Side-chain substitutions in a nanobody designed against dephospho-CoA kinase

The target is dephospho-CoA kinase from a Clostridiales bacterium, and the binder is a 118-residue nanobody. Structures and binding effects alike are computed with a model rather than measured. Residues are numbered sequentially along each chain, not by an antibody scheme.

Target sequence: MLRFGITGRSGTGKSTVAALFAPYGVHHLDADRVVHDLYSPGSPCAAAVAARFGGDLLTGEGRVDRRRLGQIVFADPGALRDLERIVHRFVGEEIAAVEAEQARLGARALLVDAIALIEGGQHTGPLVVVTAPYALQLARIMARDGIDEAAARARLDAQKPESFFLDHADYVIHNTGDLEALRRQVDEVAARLGLLP

Starting design: QVQLVQSGGGLVQAGGSLRLSCAASVRLSIATDMGWYRQAPGKQRELVADIEGDGRTSYADSGKGRFTISRDNAKNTVYLQMNRLKPEDTAVYYCHALDLFRPSESAWGQGTQVTVSS

Folding the sequences together gives this model.
């Protein structure tokens, strides 16, 4: 089964691109899903968190009390570092588990948010970078958040520059806001990856 | 790295209302737990309200029934609605993002003053 990565700045439309790969038998594993699985009741990650920070962090159903965990780690840099180490270990294990399950289910490829691959100490495989014009990203943030241009620029400029993402790109998909143009680029990348509908 | 920009706050008479906003530079995920804290002069910073990535909320006793936390993931923004304000609610209010995926990317907002006059 092919594994490949996706990344890009906020406001570029990564999730839209990921959805356009689905007809090719591509399963998308986003970073939110990885975290959800890490903190699921009974998960090995939840158990490791409880072992480090106290078993009373687990509710009766085995769920991590995330509010109490937050209070512990914001007050103690050593605790924060230990949580980072636990998360790093189990992100890699979770990606491997999802990959094995999707292969069993007949998926042709796994598209993973590159941040999860990096945090799990994994190679990205071929890397898809999604870009959009700065002005379009800005307009999306302004409209979505109801903020002025200066505030939206501050948010965008706090992110890593586009060149950071492009330095390792194997494929670039440029989102102009035109869904048909976006679909054509996804079709081209899918063909280059050997993926057929 | 998450950047948190707060707005709202200011001076209000007792019994009044304020709405605080905290906007993130990136999309808030299910992994991102948001909270509002406050710090009055000479006091430790204390949790006021918390909302987990899945929408589960909790409130400190001091604001329960008067304060409501909410999040709009489409706008990457969390809100604190504060009603029936009292002089003892006077404090600097901070939003906090706990990033359970990249804990080192957890962040504080810059703080906003709320002053409740009698």
């Amino acid at each position: 089964m092919l594994r490949f990565g996706i990344t890009g700045r906020s406001g570029t439309g990564k999730s839209t691109v990921a959805a356009l790969f689905a007809p090719y038998g591509v399963h998308h594993l986003d970073a939110d899903r990885v975290v959800h699985d890490l903190y699921s009741p009974g998960s090995p990650c939840a158990a490791a968190v409880a072992a480090r920070f106290g078993g009373d962090l687990l509710t009766g159903e085995g769920r991590v009390d995330r509010r109490r965990l937050g209070q512990i780690v914001f007050a103690d840099p050593g605790a924060l570092r230990d949580l980072e180490r636990i998360v790093h270990r189990f992100v890699g294990e979770e990606i491997a588990a999802v990959e094995a399950e999707q292969a069993r289910l007949g998926a042709r490829a796994l598209l993973v948010d590159a941040i999860a691959l990096i945090e799990g100490g994994q190679h990205t495989g071929p890397l898809v970078v999604v870009t959009a014009p700065y002005a379009l990203q800005l307009a999306r943030i302004m409209a979505r958040d109801g903020i002025d241009e200066a505030a939206a620029r501050a948010r965008l400029d706090a992110q890593k520059p586009e060149s950071f993402f492009l330095d390792h790109a194997d494929y670039v998909i440029h989102n102009t806001g035109d869904l048909e143009a976006l679909r054509r680029q996804v079709d081209e990348v899918a063909a280059r990856l050997g993926l057929l509908p | 790295q998450v950047q948190l920009v707060q707005s709202g706050g200011g001076l209000v008479q007792a019994g009044g209302s304020l709405r605080l906003s905290c906007a993130a530079s990136v999309r808030l995920s299910i992994a991102t737990d948001m909270g509002w804290y406050r710090q009055a002069p000479g006091k430790q910073r204390e949790l006021v309200a918390d909302i987990e990535g899945d929408g589960r909320t909790s409130y400190a006793d001091s604001g329960k029934g008067r304060f409501t936390i909410s999040r709009d993931n489409a706008k990457n923004t969390v809100y604190l609605q504060m009603n029936r304000l009292k002089p003892e609610d006077t404090a600097v209010y901070y939003c906090h993002a706990l990033d359970l995926f990249r804990p080192s990317e957890s962040a504080w907002g810059q703080g906003t003053q709320v002053t409740v006059s009698s």

The starting design lies across a mostly helical surface. In CDR3, Leu100 rests against target Tyr39, Phe101 fills a largely nonpolar patch, and Pro103 meets target Leu80, Leu83 and Glu84. CDR1 reaches target Asp32, Val35 and Arg66, CDR2 faces target Arg63, Arg66 and Arg67, and framework Tyr37 and Trp108 touch target Phe74. Each trial modifies the parent, meaning the best design so far.

Trial 1 is R56S/F101Y. Binder Arg56 lies near the like-charged target Arg63, while Phe101 contacts target Ala31, Val35, Val91, Ile115, Ala116 and Glu119. Judged against the parent, the pair confers diminished predicted binding. Ser56 hydrogen-bonds to target Arg67 and Tyr101 to the backbone of target Ala116, but the ring leaves Val91, Ile115 and Glu119. The new bonds may not repay the lost packing.

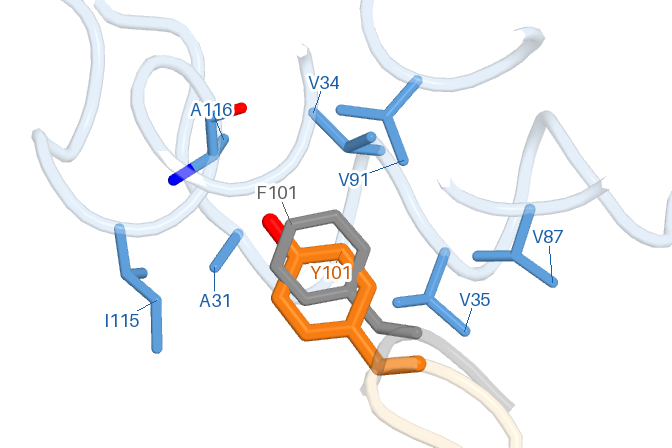
F101Y beside target Val35, Val91, Ile115 and Ala116, with the old side chain gray, the new one orange and target residues blue. Throughout, dashed lines are the polar contacts of just the one model drawn; some don't hold up in repeat predictions, and the text doesn't count them.

Trial 2 is I30V/L98E. In CDR1, Ile30 touches target Asp32 and Arg66; in CDR3, Leu98 only grazes target Arg66, Gly70 and Val73. The variant is modelled as a compromised binder. Val30 keeps its contacts and adds target Val35, while Glu98 lies against target Phe74, probably a poor setting for a carboxylate. Binder Glu52 and Ser104 also lose polar links.

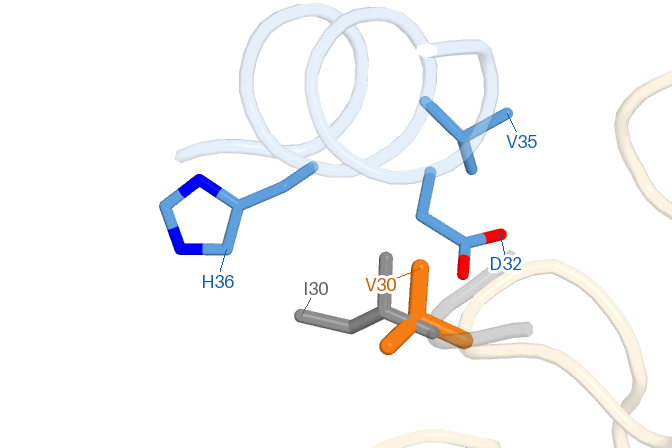
I30V with target Asp32, Val35 and His36.

Trial 3 is S29R/E52Y. Binder Ser29 brushes target Asp32, and Glu52 in CDR2 forms a salt bridge with target Arg63. The bottom line is much poorer predicted binding. Arg29 pairs with Asp32, but Tyr52 retains only packing against target Arg66. Removing an acid from this arginine-rich region may cost more than the new pair returns.

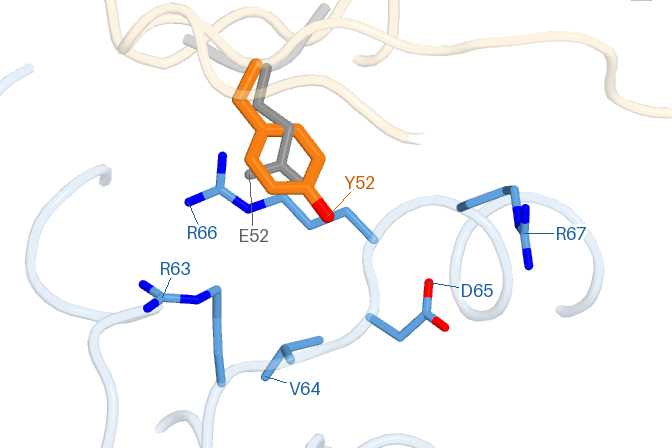
E52Y with target Arg63, Arg66 and Arg67.

Trial 4 is R56Q/L100I. Binder Arg56 adjoins target Arg63, and Leu100 sits against target Tyr39 and Arg66, its backbone hydrogen-bonded to Tyr39. Relative to the parent, predicted binding deteriorates sharply. The variant has no reliable placement, so contacts cannot explain the loss. Isoleucine branches closer to the backbone than leucine and might fit badly, though Gln56 could contribute.

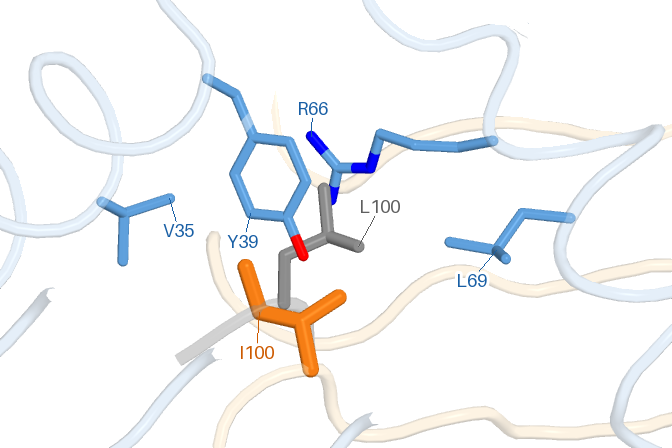
L100I with target Val35, Tyr39, Arg66 and Leu69.

Trial 5 is L98H/R102Y, both in CDR3. Leu98 makes only glancing contact, and Arg102 lies along target Ile115 and Glu119. Against the parent, the pair confers essentially no change in computed binding. His98 reaches target Phe74, while Tyr102 meets target His88, Ala116, Leu117 and Gly120 and bonds to the Gln122 backbone. Losses elsewhere, including the hydrogen bond from binder Leu100 to target Tyr39, may offset these gains.

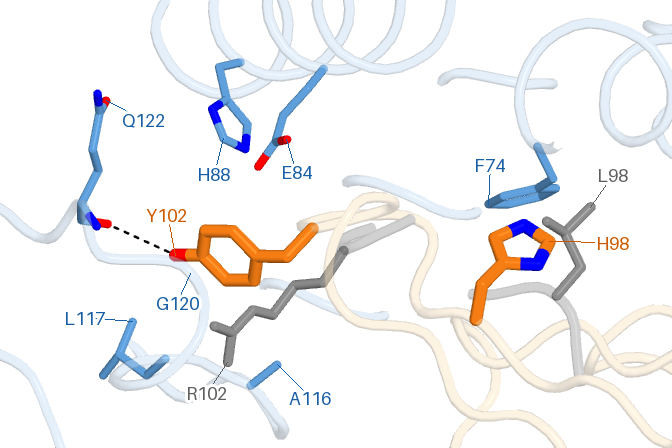
R102Y and L98H with target Phe74, His88, Leu117 and Gln122.

Trial 6 is D33T/S58F. Asp33 in CDR1 forms a salt bridge with target Arg66, and Ser58 in CDR2 skims target Arg67. In the model, this variant behaves as a weaker binder. Phe58 settles against Arg67, but Thr33 scarcely reaches Arg66, and binder Glu52 loses its bridge to target Arg63. The missing charge pairs are the likely cost.

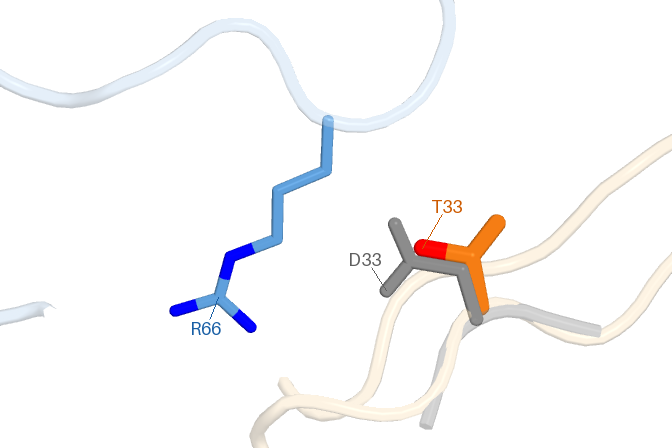
D33T with target Arg66, the old binder laid onto the new pose.

Trial 7 is D50S/S58D. Both CDR2 residues face target Arg67, Asp50 in contact and Ser58 only marginally so. On balance, predicted binding is about the same. Ser50 loses steady contact, while Asp58 bridges to Arg67 but comes near the like-charged target Asp65. Moving the acid appears to be an even trade, and the starting design remains the parent.

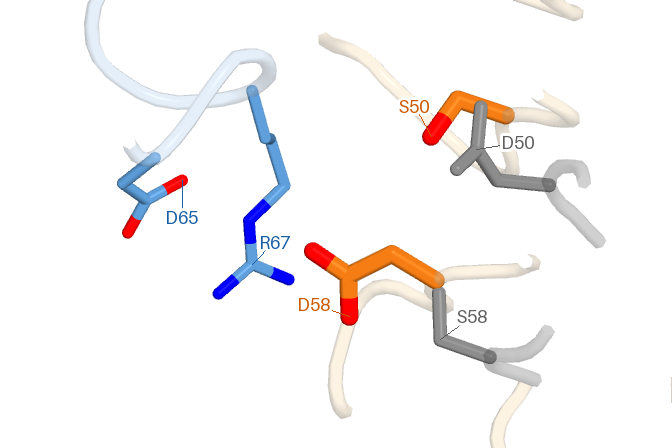
S58D and D50S with target Asp65 and Arg67.

Trial 8 is F101Y/S106H. Binder Phe101 occupies the patch around target Val35, Val91 and Ile115, while Ser106, later in CDR3, has no steady partner. Relative to the parent, predicted binding improves, and this variant becomes the new parent. The pose shifts, with His106 against target Phe74 and Leu80. Tyr101 contacts target Val35, His88, Val91, Ala116 and Leu117, and its backbone bonds to His88. Since F101Y also appears in the weaker variant of trial 1, the added packing from His106 is a plausible source of the gain.

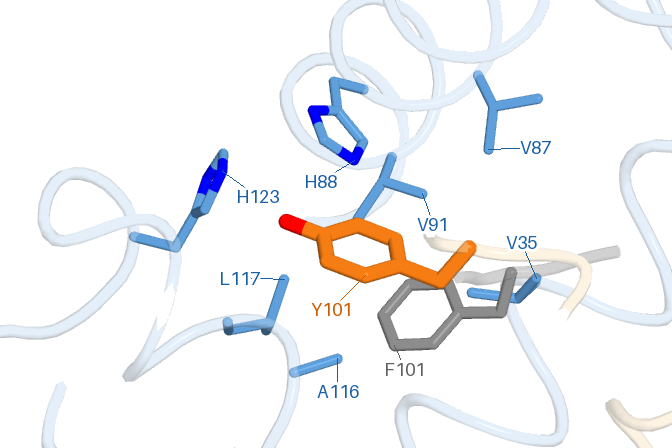
F101Y with target Val35, His88, Val91, Ala116 and Leu117.

Trial 9 is S29Y/L100Y. In the new parent, Ser29 touches target Asp32, and Leu100 still lies against target Tyr39 and Arg66. Judged against that parent, the pair confers greatly diminished predicted binding. No dependable pose emerges, so the cause is uncertain, though either large ring might crowd its site.

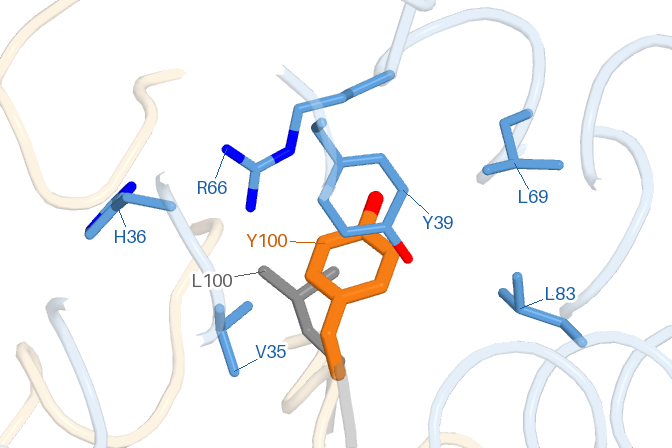
L100Y with target His36, Tyr39, Arg66 and Leu69.

Trial 10 is L100F/Y101L. These CDR3 neighbours hold target Tyr39 and the Val35, His88 and Val91 patch, respectively. The variant is predicted to be a severely compromised binder. The pose moves, and Phe100 adds target Leu83 but loses the backbone bond to Tyr39. Leu101 touches only Val35, which suggests that leucine cannot span the surface a ring covers.

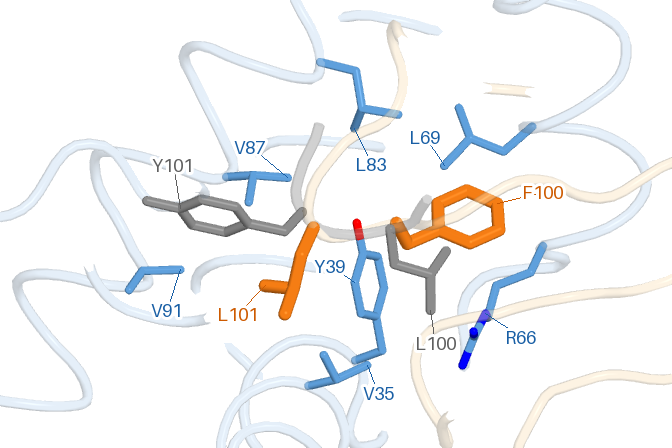
Y101L and L100F with target Val35, Tyr39, Leu83 and Val91.

Trial 11 is D33R/R102S. In the parent, binder Asp33 forms a salt bridge with target Arg66, and binder Arg102 forms one with target Glu119. The bottom line is far poorer computed binding. The model finds no trustworthy pose to inspect. The substitutions remove both charge pairs, and an arginine at binder position 33 would probably repel Arg66.

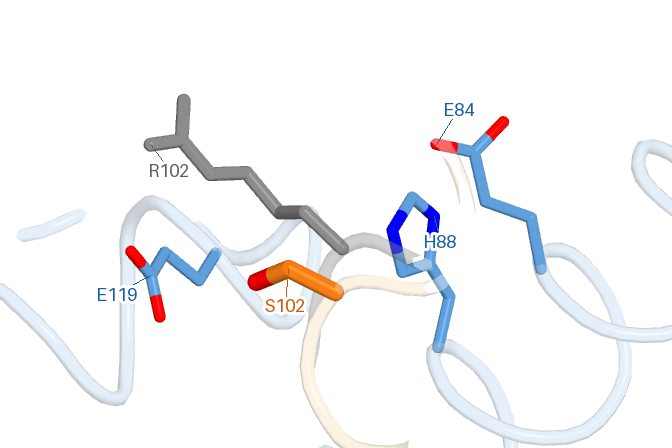
R102S with target Glu84, His88 and Glu119.

Trial 12 is Y101F/S104A, which removes a hydroxyl from each of two CDR3 residues. Tyr101 lies among target Val35, His88 and Val91, and Ser104 hydrogen-bonds to target Glu84. Predicted binding persists roughly unchanged, and the parent stays. Phe101 keeps those three contacts and the backbone bond to His88, while Ala104 touches target Leu80. Neither hydroxyl seems essential, which again points toward His106 in trial 8.

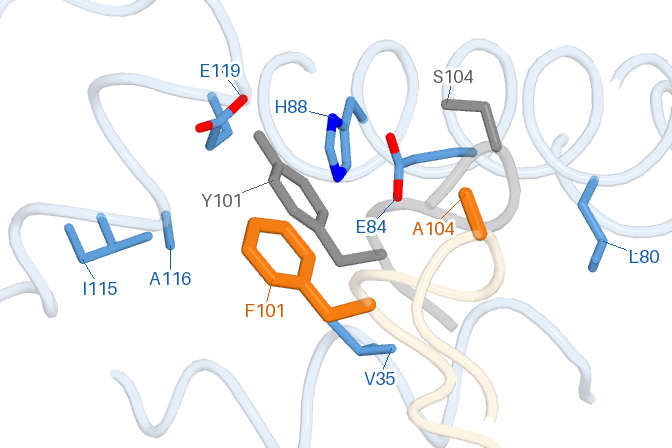
Y101F and S104A with target Val35, Leu80, Glu84 and His88.

Trial 13 is S58D/L98F. Binder Ser58 has no steady contact in this parent, and Leu98 now touches target Phe74. The pair confers improved predicted binding and is carried forward as the parent. Phe98 spans target Phe74 and Leu83, while Asp58 finds no steady partner. Binder Tyr101 shifts toward target Gly120 and Gln122, and Arg102 loses its salt bridge. Fuller nonpolar packing by Phe98 is the likelier explanation, although Asp58 could help through longer-range attraction to the target's arginines.

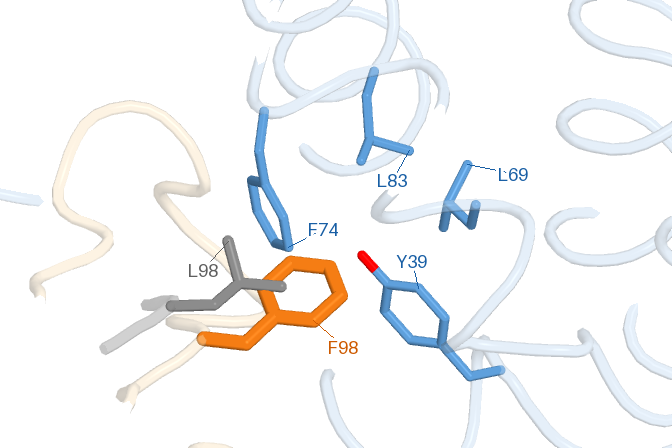
L98F with target Tyr39, Leu69, Phe74 and Leu83.

Trial 14 is A31R/Y101W. Binder Ala31 sits against target Asp32 and Val35, and Tyr101 extends from target Val35 to Gln122. The variant is modelled as a weaker binder than the parent. Arg31 bridges to target Asp32 and Glu119, and Trp101 adds target Ala116 and Leu117, though binder Ser29 loses its contacts. The richer contacts do not explain the decline; crowding by two larger side chains is one possibility.

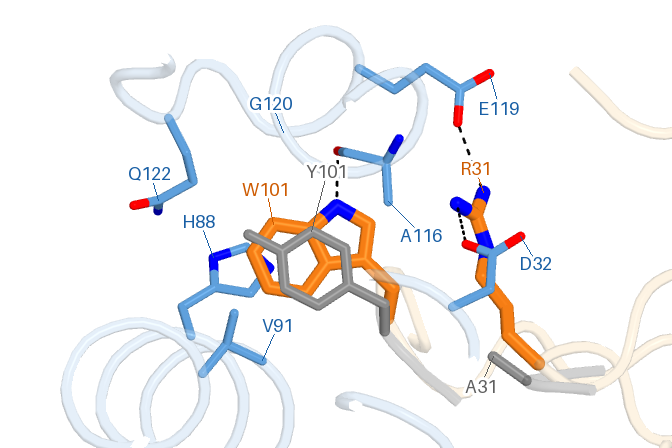
Y101W and A31R with target Asp32, His88, Ala116 and Glu119.

Trial 15 is D33N/L100E. Binder Asp33 pairs with target Arg66, and Leu100 holds target Tyr39. The net result is poorer predicted binding. Asn33 hardly reaches Arg66, while Glu100 takes over that salt bridge and bonds to target His36, but loses the backbone bond to Tyr39. Binder Asp99 also approaches the like-charged target Asp32. The relocated acid seems an inadequate replacement for the original arrangement.

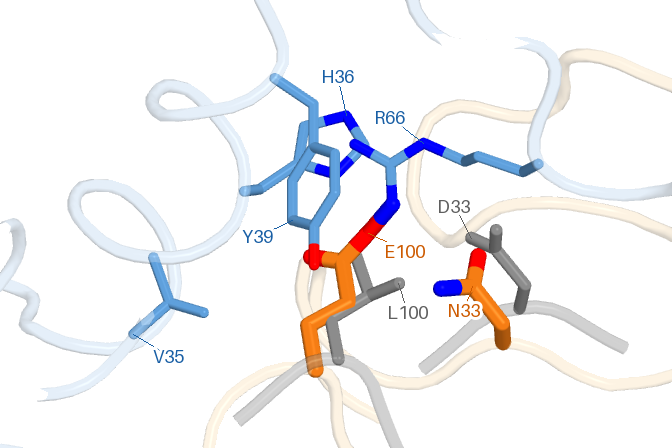
L100E and D33N with target His36, Tyr39 and Arg66.

The best design overall comes from trial 13 and carries S58D/L98F/F101Y/S106H. It has a confidently modelled interface and is predicted to bind far better than the start.

Final design: QVQLVQSGGGLVQAGGSLRLSCAASVRLSIATDMGWYRQAPGKQRELVADIEGDGRTDYADSGKGRFTISRDNAKNTVYLQMNRLKPEDTAVYYCHAFDLYRPSEHAWGQGTQVTVSS

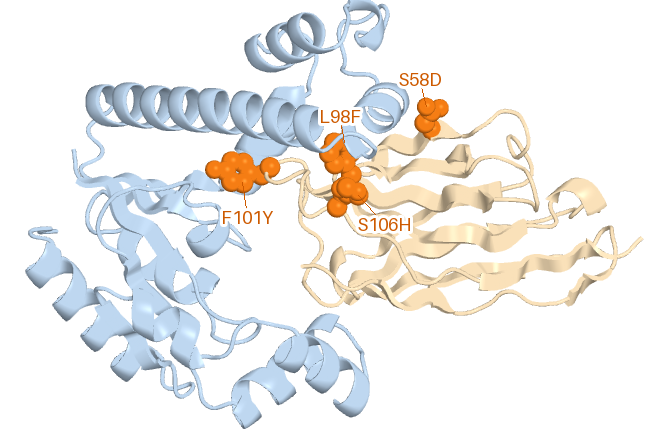
The final complex, with the target pale blue, the binder pale orange and side chains that differ from the start as orange spheres.

For this target, the predictions favor ring-shaped side chains against the nonpolar surface around target Phe74, Leu80 and Leu83, supplied by binder Phe98 and His106 alongside Pro103. They favor tyrosine or phenylalanine at binder position 101, over target Val35, His88 and Val91, and leucine at position 100, its backbone bonded to target Tyr39. Target Arg66 is best met by acids, here binder Asp33 and Glu52. Positions 50, 58 and 104 look more tolerant.

The predictions disfavor replacing binder Asp33, Glu52 or Leu100, placing an acid at 98, putting leucine or tryptophan at 101, and adding bulk at 29 or 31. Every substitution comes with a partner, so these preferences are inferences, firmest at 33 and 100, where several different replacements all accompany weaker predicted binding. New salt bridges alone are a poor guide: the predicted gains come with added packing that leaves Asp33 and Leu100 in place.